# Mutations in an antibody Fv against a PRC-barrel domain protein

The target is a PRC-barrel domain containing protein from Nitrospina sp.

Target sequence: MTPSPLLYIKDNIYNLRALDRIVGGYLYDSMNDEVGRVKGLMVEPETYRTRYLVYVNGGMMFTEGKIIILPREMYDPIDSARIKSSKKRESIQQAPSPRDFDHLTREDEMLILGYFDLKPYWDTETNESLAL

Starting Fv, with each chain numbered sequentially: VH: DVQLQESGPSLVKPSQTLSLTCSVTGDTSRENRWSWIRKFPGNRLEYMGYVNTKGKTNYNPSLKSRISITRDTSKNQYYLDLNSVTTEDTATYYCANGRLSYWGQGTLVTVSA VL: DIVLTQSPATLSVTPGNSVSLSCRASQSISLYLHWYQQKSHESPRLLIKYAALLQSGIPSRFSGSGSGTDFTLSINSVETEDFGMYFCQQSKSRPYTFGGGTKLEIK

All structures and binding effects described here, however plausible, are computed predictions rather than measurements.

## Heavy-chain CDR-H1 and CDR-H3

The first candidate, heavy-chain p.Glu31Phe + p.Arg99Asn, is predicted to be strongly deleterious. Neither Glu31 in CDR-H1 nor Arg99 in CDR-H3 has a steady target contact, yet with both charges removed the Fv cannot be placed reliably on the target. The contacts do not explain this, and the starting Fv remains the working design.

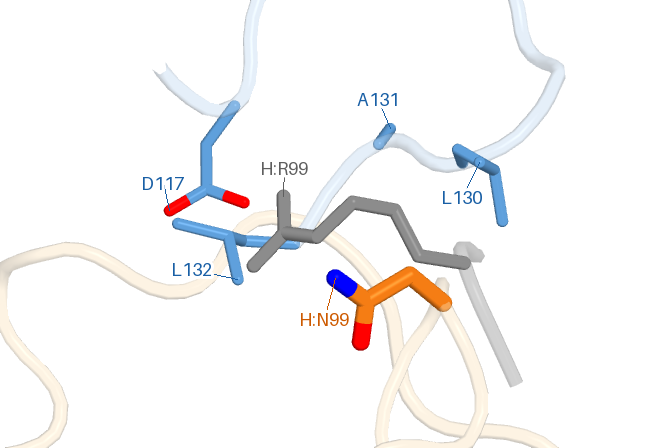
Heavy-chain p.Arg99Asn with target Asp117, Leu130, Ala131 and Leu132, showing the old side chain in gray, the new one in orange and target residues in blue. Here and below, any dashes link polar atoms that lie close in one sampled model; the text follows the consensus of the predictions, so the two can differ.

Heavy-chain p.Glu31Phe + p.Asn32Asp is expected to reduce affinity greatly. In the working design, heavy-chain Asn32 hydrogen-bonds to target Lys119. An aspartate could in principle pair with that lysine, but no dependable complex emerges, and the effects of the two mutations cannot be separated.

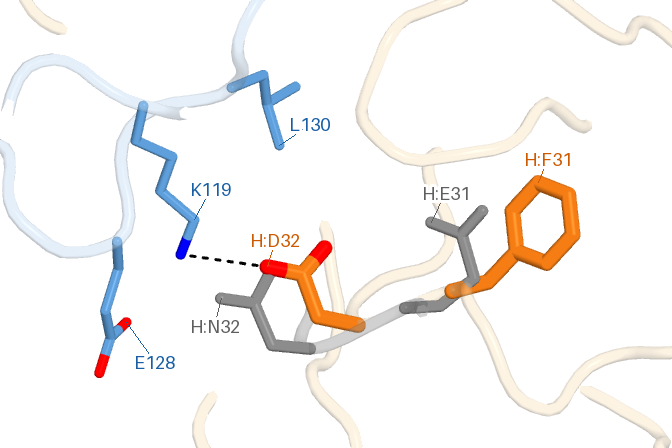
Heavy-chain p.Glu31Phe + p.Asn32Asp with target Lys119, Glu128 and Leu130.

With heavy-chain p.Glu31Phe + p.Asn32Asp + p.Arg33Glu, predicted affinity decreases sharply. Heavy-chain Arg33 forms a salt bridge with target Glu128 but also lies near the like charge of target Lys119. Reversing its charge could therefore remove both an attraction and a repulsion, though the modelled complex is too uncertain to show either.

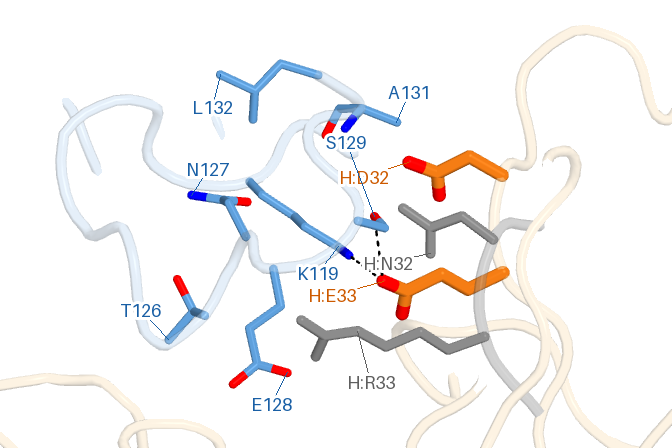
Heavy-chain p.Asn32Asp + p.Arg33Glu with target residues including Lys119, Asn127 and Glu128.

Heavy-chain p.Arg99Asn + light-chain p.Leu33Phe + p.Gln55Asn is predicted to be beneficial. None of these positions, in CDR-H3, CDR-L1 and CDR-L2 respectively, contacts the target steadily before or after. Elsewhere, light-chain Ser30 gains a hydrogen bond to target Glu107, and heavy-chain Arg33 loses its packing against target Glu128. The benefit may be indirect, perhaps through loop positioning, and no single mutation can claim it. All three enter the working design.

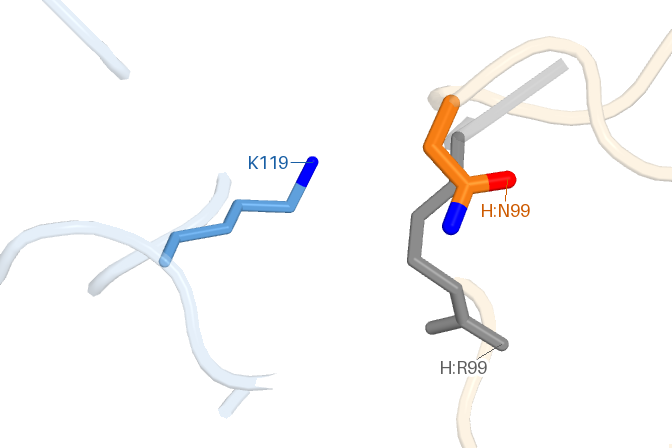
Heavy-chain p.Arg99Asn with target Lys119.

## Light-chain loops along the target helix

Light-chain p.Leu31Phe + p.Phe33Leu + p.Asn55Met is predicted to be very harmful. Of the replaced residues, only Leu31 in CDR-L1 has steady target contacts, resting against Glu107, Met110 and Leu111 on a target helix. The candidate has no reliable binding pose. Phenylalanine may be too bulky for this spot, but the reversion at position 33 or the change at 55 could also be responsible.

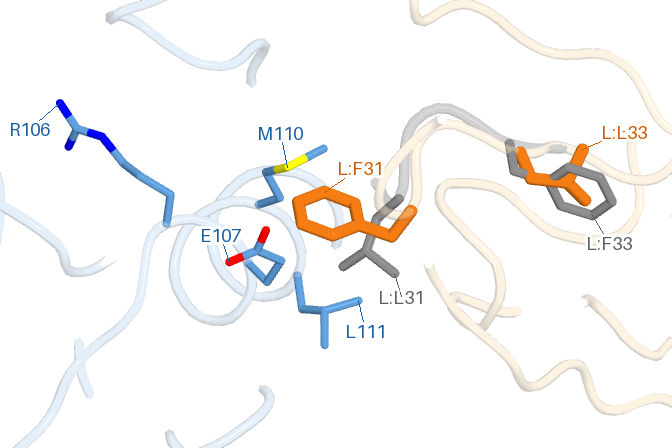
Light-chain p.Leu31Phe + p.Phe33Leu, laid onto the earlier design's pose, with target Arg106, Glu107, Met110 and Leu111.

For light-chain p.Leu53Ile, predicted binding is greatly reduced. Leu53 in CDR-L2 lies across target Leu111, Gly114 and Tyr115, whereas isoleucine reaches only Leu111, and the Fv shifts. The two side chains have the same size and similar hydrophobicity, which suggests that shape matters. Isoleucine branches closer to the backbone and may fit less well into the space beside the target's glycine.

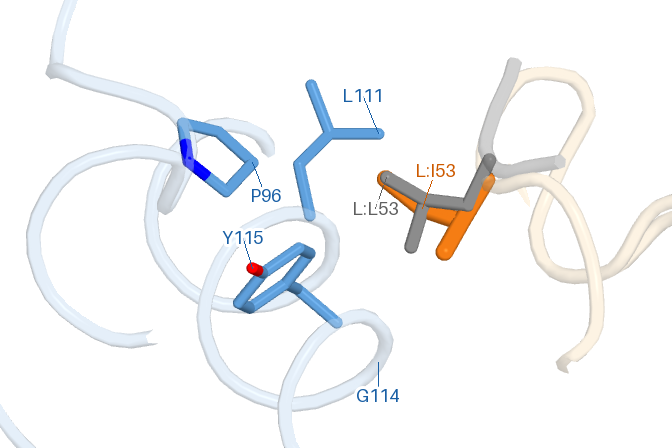
Light-chain p.Leu53Ile with target Pro96, Leu111, Gly114 and Tyr115.

At the same position, light-chain p.Leu53His is expected to reduce affinity severely. A flat, polar ring replaces the leucine that covers target Leu111, Gly114 and Tyr115, and the placement of the Fv becomes uncertain. Together with the isoleucine result, this suggests a need for a nonpolar side chain of leucine's particular shape.

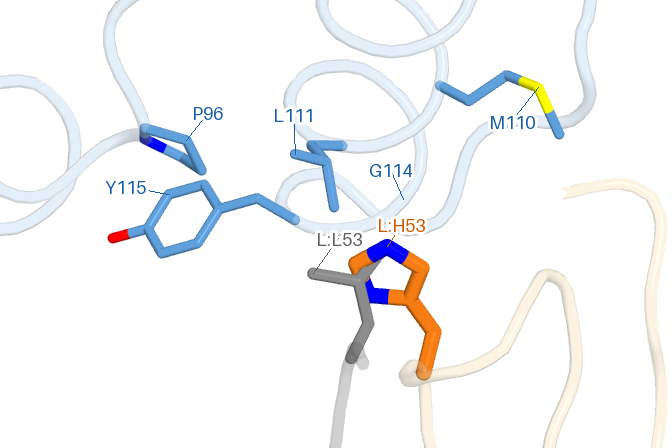
Light-chain p.Leu53His with target Pro96, Met110, Leu111, Gly114 and Tyr115.

Heavy-chain p.Arg30Leu + light-chain p.Tyr32Val is predicted to be highly deleterious. Heavy-chain Arg30 makes no steady target contact, while light-chain Tyr32 in CDR-L1 sits against target Met110 and Pro120. Valine is probably too short to replace that ring, although the candidate yields no trustworthy complex and the heavy-chain mutation may contribute.

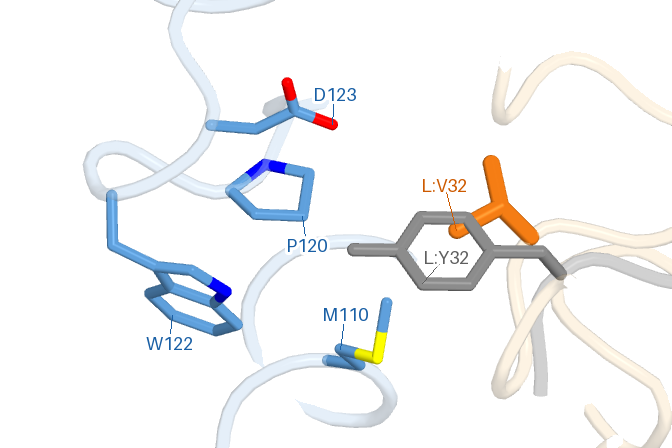
Light-chain p.Tyr32Val with target Met110, Pro120, Trp122 and Asp123.

## The CDR-H1 edge of the interface

Heavy-chain p.Asn32Asp on its own is expected to enhance affinity. In the working design, Asn32 only grazes target Lys119, Glu128 and Ser129. Aspartate, nearly identical in size but negatively charged, settles against Lys119 and forms a salt bridge with it, the likely source of the gain. Light-chain Tyr32 also gains contact with target Asp123. The mutation is carried forward, and its earlier appearances alongside heavy-chain p.Glu31Phe show how a combination or a different background can hide a useful change.

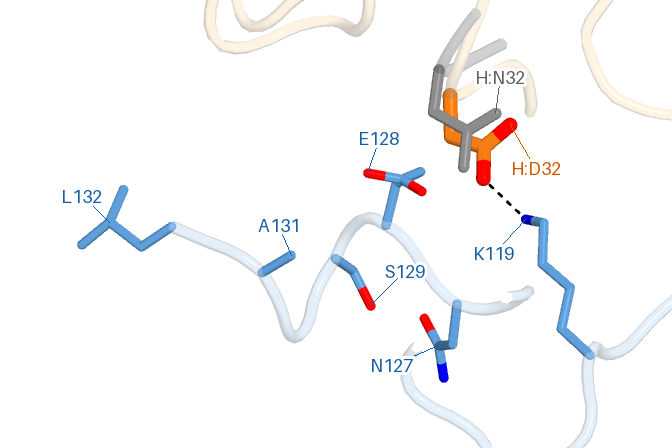
Heavy-chain p.Asn32Asp with target residues including Lys119, Glu128 and Ser129.

With heavy-chain p.Glu31Asp, predicted binding is essentially unchanged. The mutation keeps the charge and shortens the side chain, and neither form engages the target steadily, so there is probably little to gain or lose. The working design keeps Glu31.

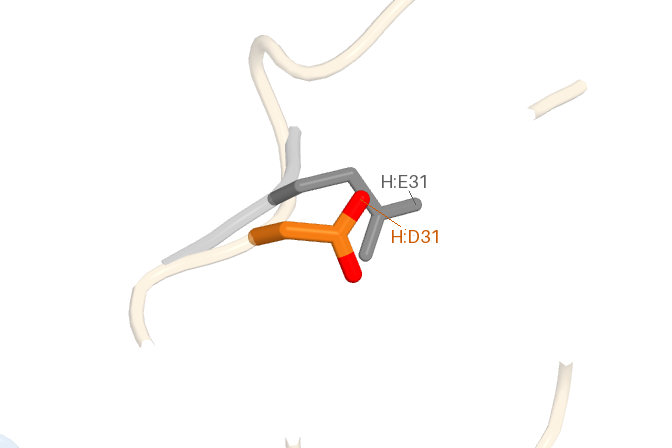
Heavy-chain p.Glu31Asp, with no target residue close enough to be drawn.

## CDR-L2 and the surrounding loops

Light-chain p.Tyr50Asp is predicted to be very harmful. Tyr50 in CDR-L2 lies over target Met110 and Gly114. With aspartate there, the Fv adopts a different pose, in which the new residue meets target Leu19 instead. Glycine leaves an open patch on a helix that a broad ring can cover, and a small, charged side chain probably cannot fill that role.

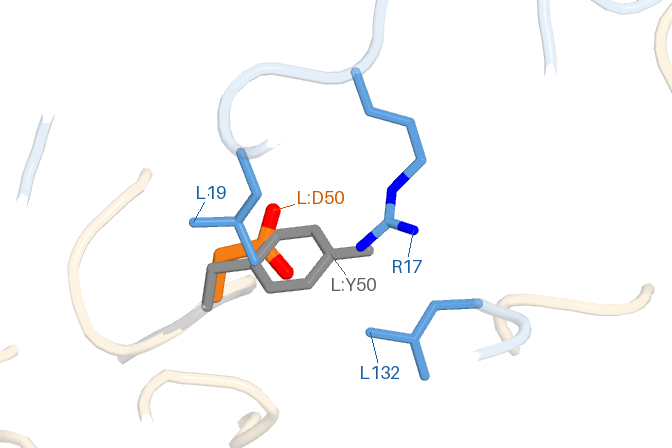
Light-chain p.Tyr50Asp, with the old binder laid onto the new pose, near target Arg17, Leu19 and Leu132.

With heavy-chain p.Arg33Glu + light-chain p.Ala52Gln, predicted affinity increases. Heavy-chain Arg33 leans on target Glu128 in the working design, whereas Glu33 has no steady partner. In CDR-L2, the longer Gln52 rests against target Leu111, which alanine hardly reaches. The Fv shifts, and light-chain Tyr32 gains a hydrogen bond to target Trp122. Meanwhile, heavy-chain Tyr50 loses its hydrogen bond to target Glu128, and light-chain Arg94 loses its contact with target Glu125 and its salt bridge to Glu128. A closer light-chain fit, or less positive charge near target Lys119, may outweigh these losses. Both mutations join the working design, with their separate contributions unresolved.

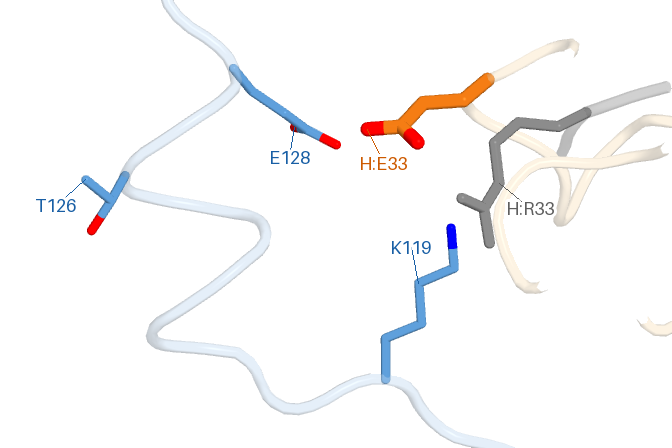
Heavy-chain p.Arg33Glu with target Lys119, Thr126 and Glu128.

Heavy-chain p.Lys54Gln + p.Lys56Phe + light-chain p.Tyr32Leu is expected to reduce affinity greatly. In CDR-H2, Lys54 has no steady contact and Lys56 only brushes target Asn127 and Ser129. Light-chain Tyr32, by contrast, touches target Met110 and Asp123 and hydrogen-bonds to Trp122 and Asp123. Leucine has neither the ring nor the hydroxyl, a plausible reason why no reliable complex is found, though the lysine replacements cannot be excluded.

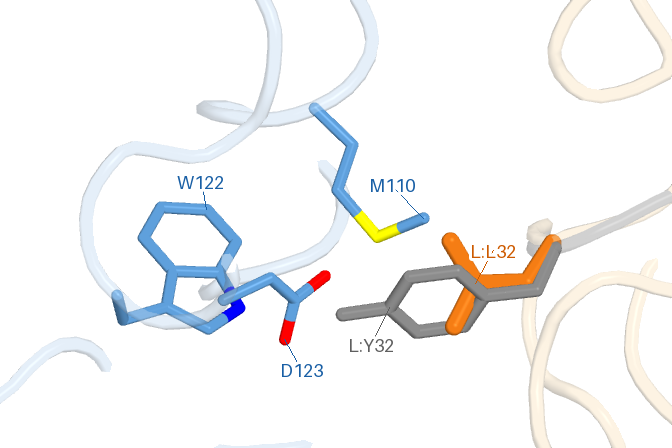
Light-chain p.Tyr32Leu, laid onto the earlier design's pose, with target Met110, Trp122 and Asp123.

For heavy-chain p.Asn99Tyr + light-chain p.Ser30Ile + p.Tyr50Phe, predicted binding is reduced. Heavy-chain Asn99 by now lies against target Lys119, as does its replacement. Light-chain Phe50 keeps the contacts with target Met110 and Gly114 and adds Pro120, and heavy-chain Glu33 gains a salt bridge to target Lys119. Light-chain Ile30, however, trades serine's hydrogen bond to target Glu107 for simple packing. Setting a nonpolar group beside that carboxylate may be the cost, but no candidate isolates it.

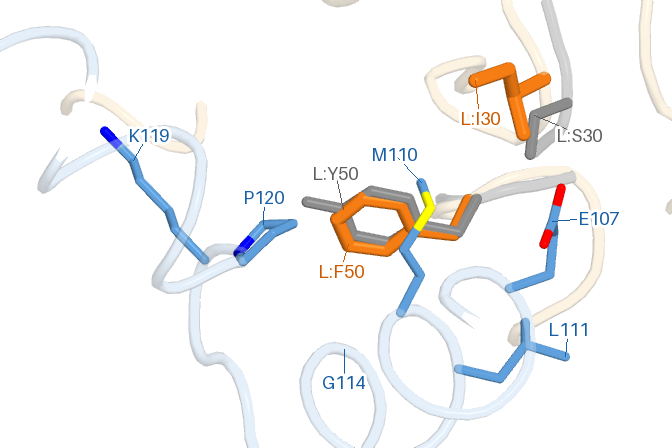
Light-chain p.Ser30Ile + p.Tyr50Phe with target residues including Glu107, Met110, Gly114 and Pro120.

Heavy-chain p.Asn99Leu + light-chain p.Tyr32Ile + p.Tyr50Asn is predicted to be strongly deleterious. It removes both light-chain rings around target Met110, along with the side chain that hydrogen-bonds to target Trp122 and Asp123, and replaces a polar neighbor of target Lys119. The Fv has no well-defined placement. Loss of the tyrosines is a likely cause, consistent with the other candidates lacking either ring.

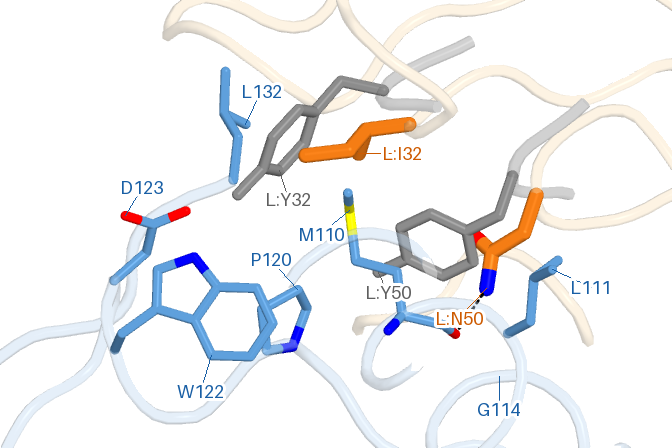
Light-chain p.Tyr32Ile + p.Tyr50Asn with target residues including Met110, Gly114, Trp122 and Asp123.

Heavy-chain p.Glu31Phe + light-chain p.Arg94Tyr is predicted to be roughly neutral. Neither position, in CDR-H1 and CDR-L3 respectively, holds a steady contact before or after. The salt bridge to target Lys119 passes from heavy-chain Asp32 to Glu33, which may be an even exchange. Heavy-chain Phe31 thus appears tolerable in this setting, but neither mutation is kept.

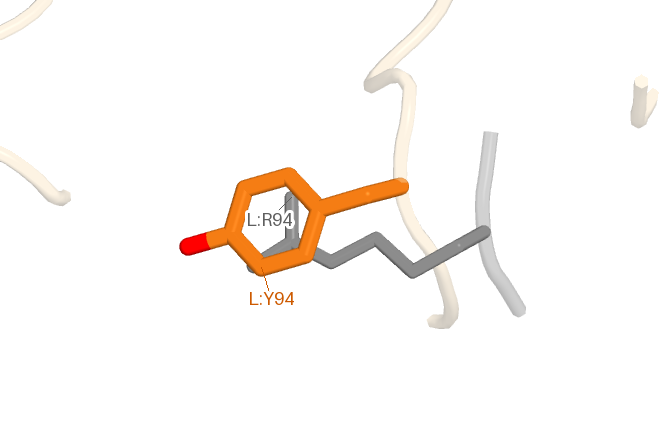
Light-chain p.Arg94Tyr, with no target residue close enough to be drawn.

## The interface as a whole

The best design carries heavy-chain p.Asn32Asp + p.Arg33Glu + p.Arg99Asn and light-chain p.Leu33Phe + p.Ala52Gln + p.Gln55Asn. Its predicted binding is greatly improved over the starting Fv, and its interface is modelled with confidence.

Final sequence: VH: DVQLQESGPSLVKPSQTLSLTCSVTGDTSREDEWSWIRKFPGNRLEYMGYVNTKGKTNYNPSLKSRISITRDTSKNQYYLDLNSVTTEDTATYYCANGNLSYWGQGTLVTVSA VL: DIVLTQSPATLSVTPGNSVSLSCRASQSISLYFHWYQQKSHESPRLLIKYAQLLNSGIPSRFSGSGSGTDFTLSINSVETEDFGMYFCQQSKSRPYTFGGGTKLEIK

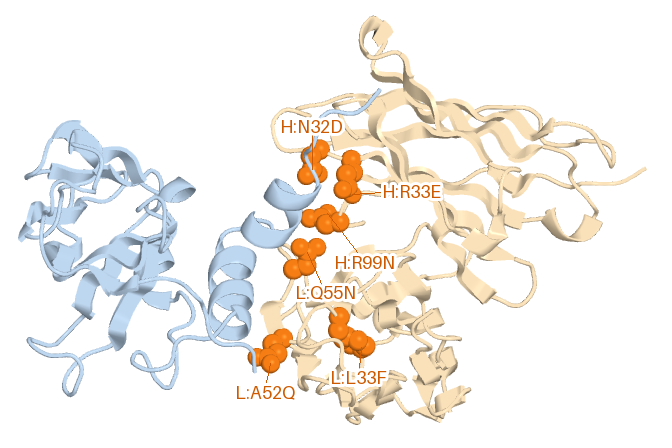
The whole final complex, with the target in pale blue, the binder in pale orange and side chains that differ from the start as orange spheres.

The predictions favor a binder whose light chain covers the target helix at Glu107, Met110, Leu111 and Gly114. This calls for leucines at light-chain positions 31 and 53, an aromatic ring at 50, and a tyrosine at 32 that also hydrogen-bonds to target Trp122 and Asp123. Polar residues suit the rim, where light-chain Ser30 bonds to target Glu107, light-chain Gln52 reaches target Leu111, and light-chain framework Lys49 engages target Asp117 and the Gly114 backbone.

On the heavy chain, the predictions favor an acidic partner for target Lys119, most clearly Asp32, with neutral Asn99 alongside. Contacts with target Glu125 and Glu128 appear dispensable. The changes to avoid are reshaping light-chain Leu53, even to isoleucine, and replacing light-chain Tyr50 with a small acidic residue. On the less direct evidence of combined mutations, the predictions also disfavor an aliphatic residue at light-chain position 32, extra bulk at 31 and a nonpolar side chain at 30.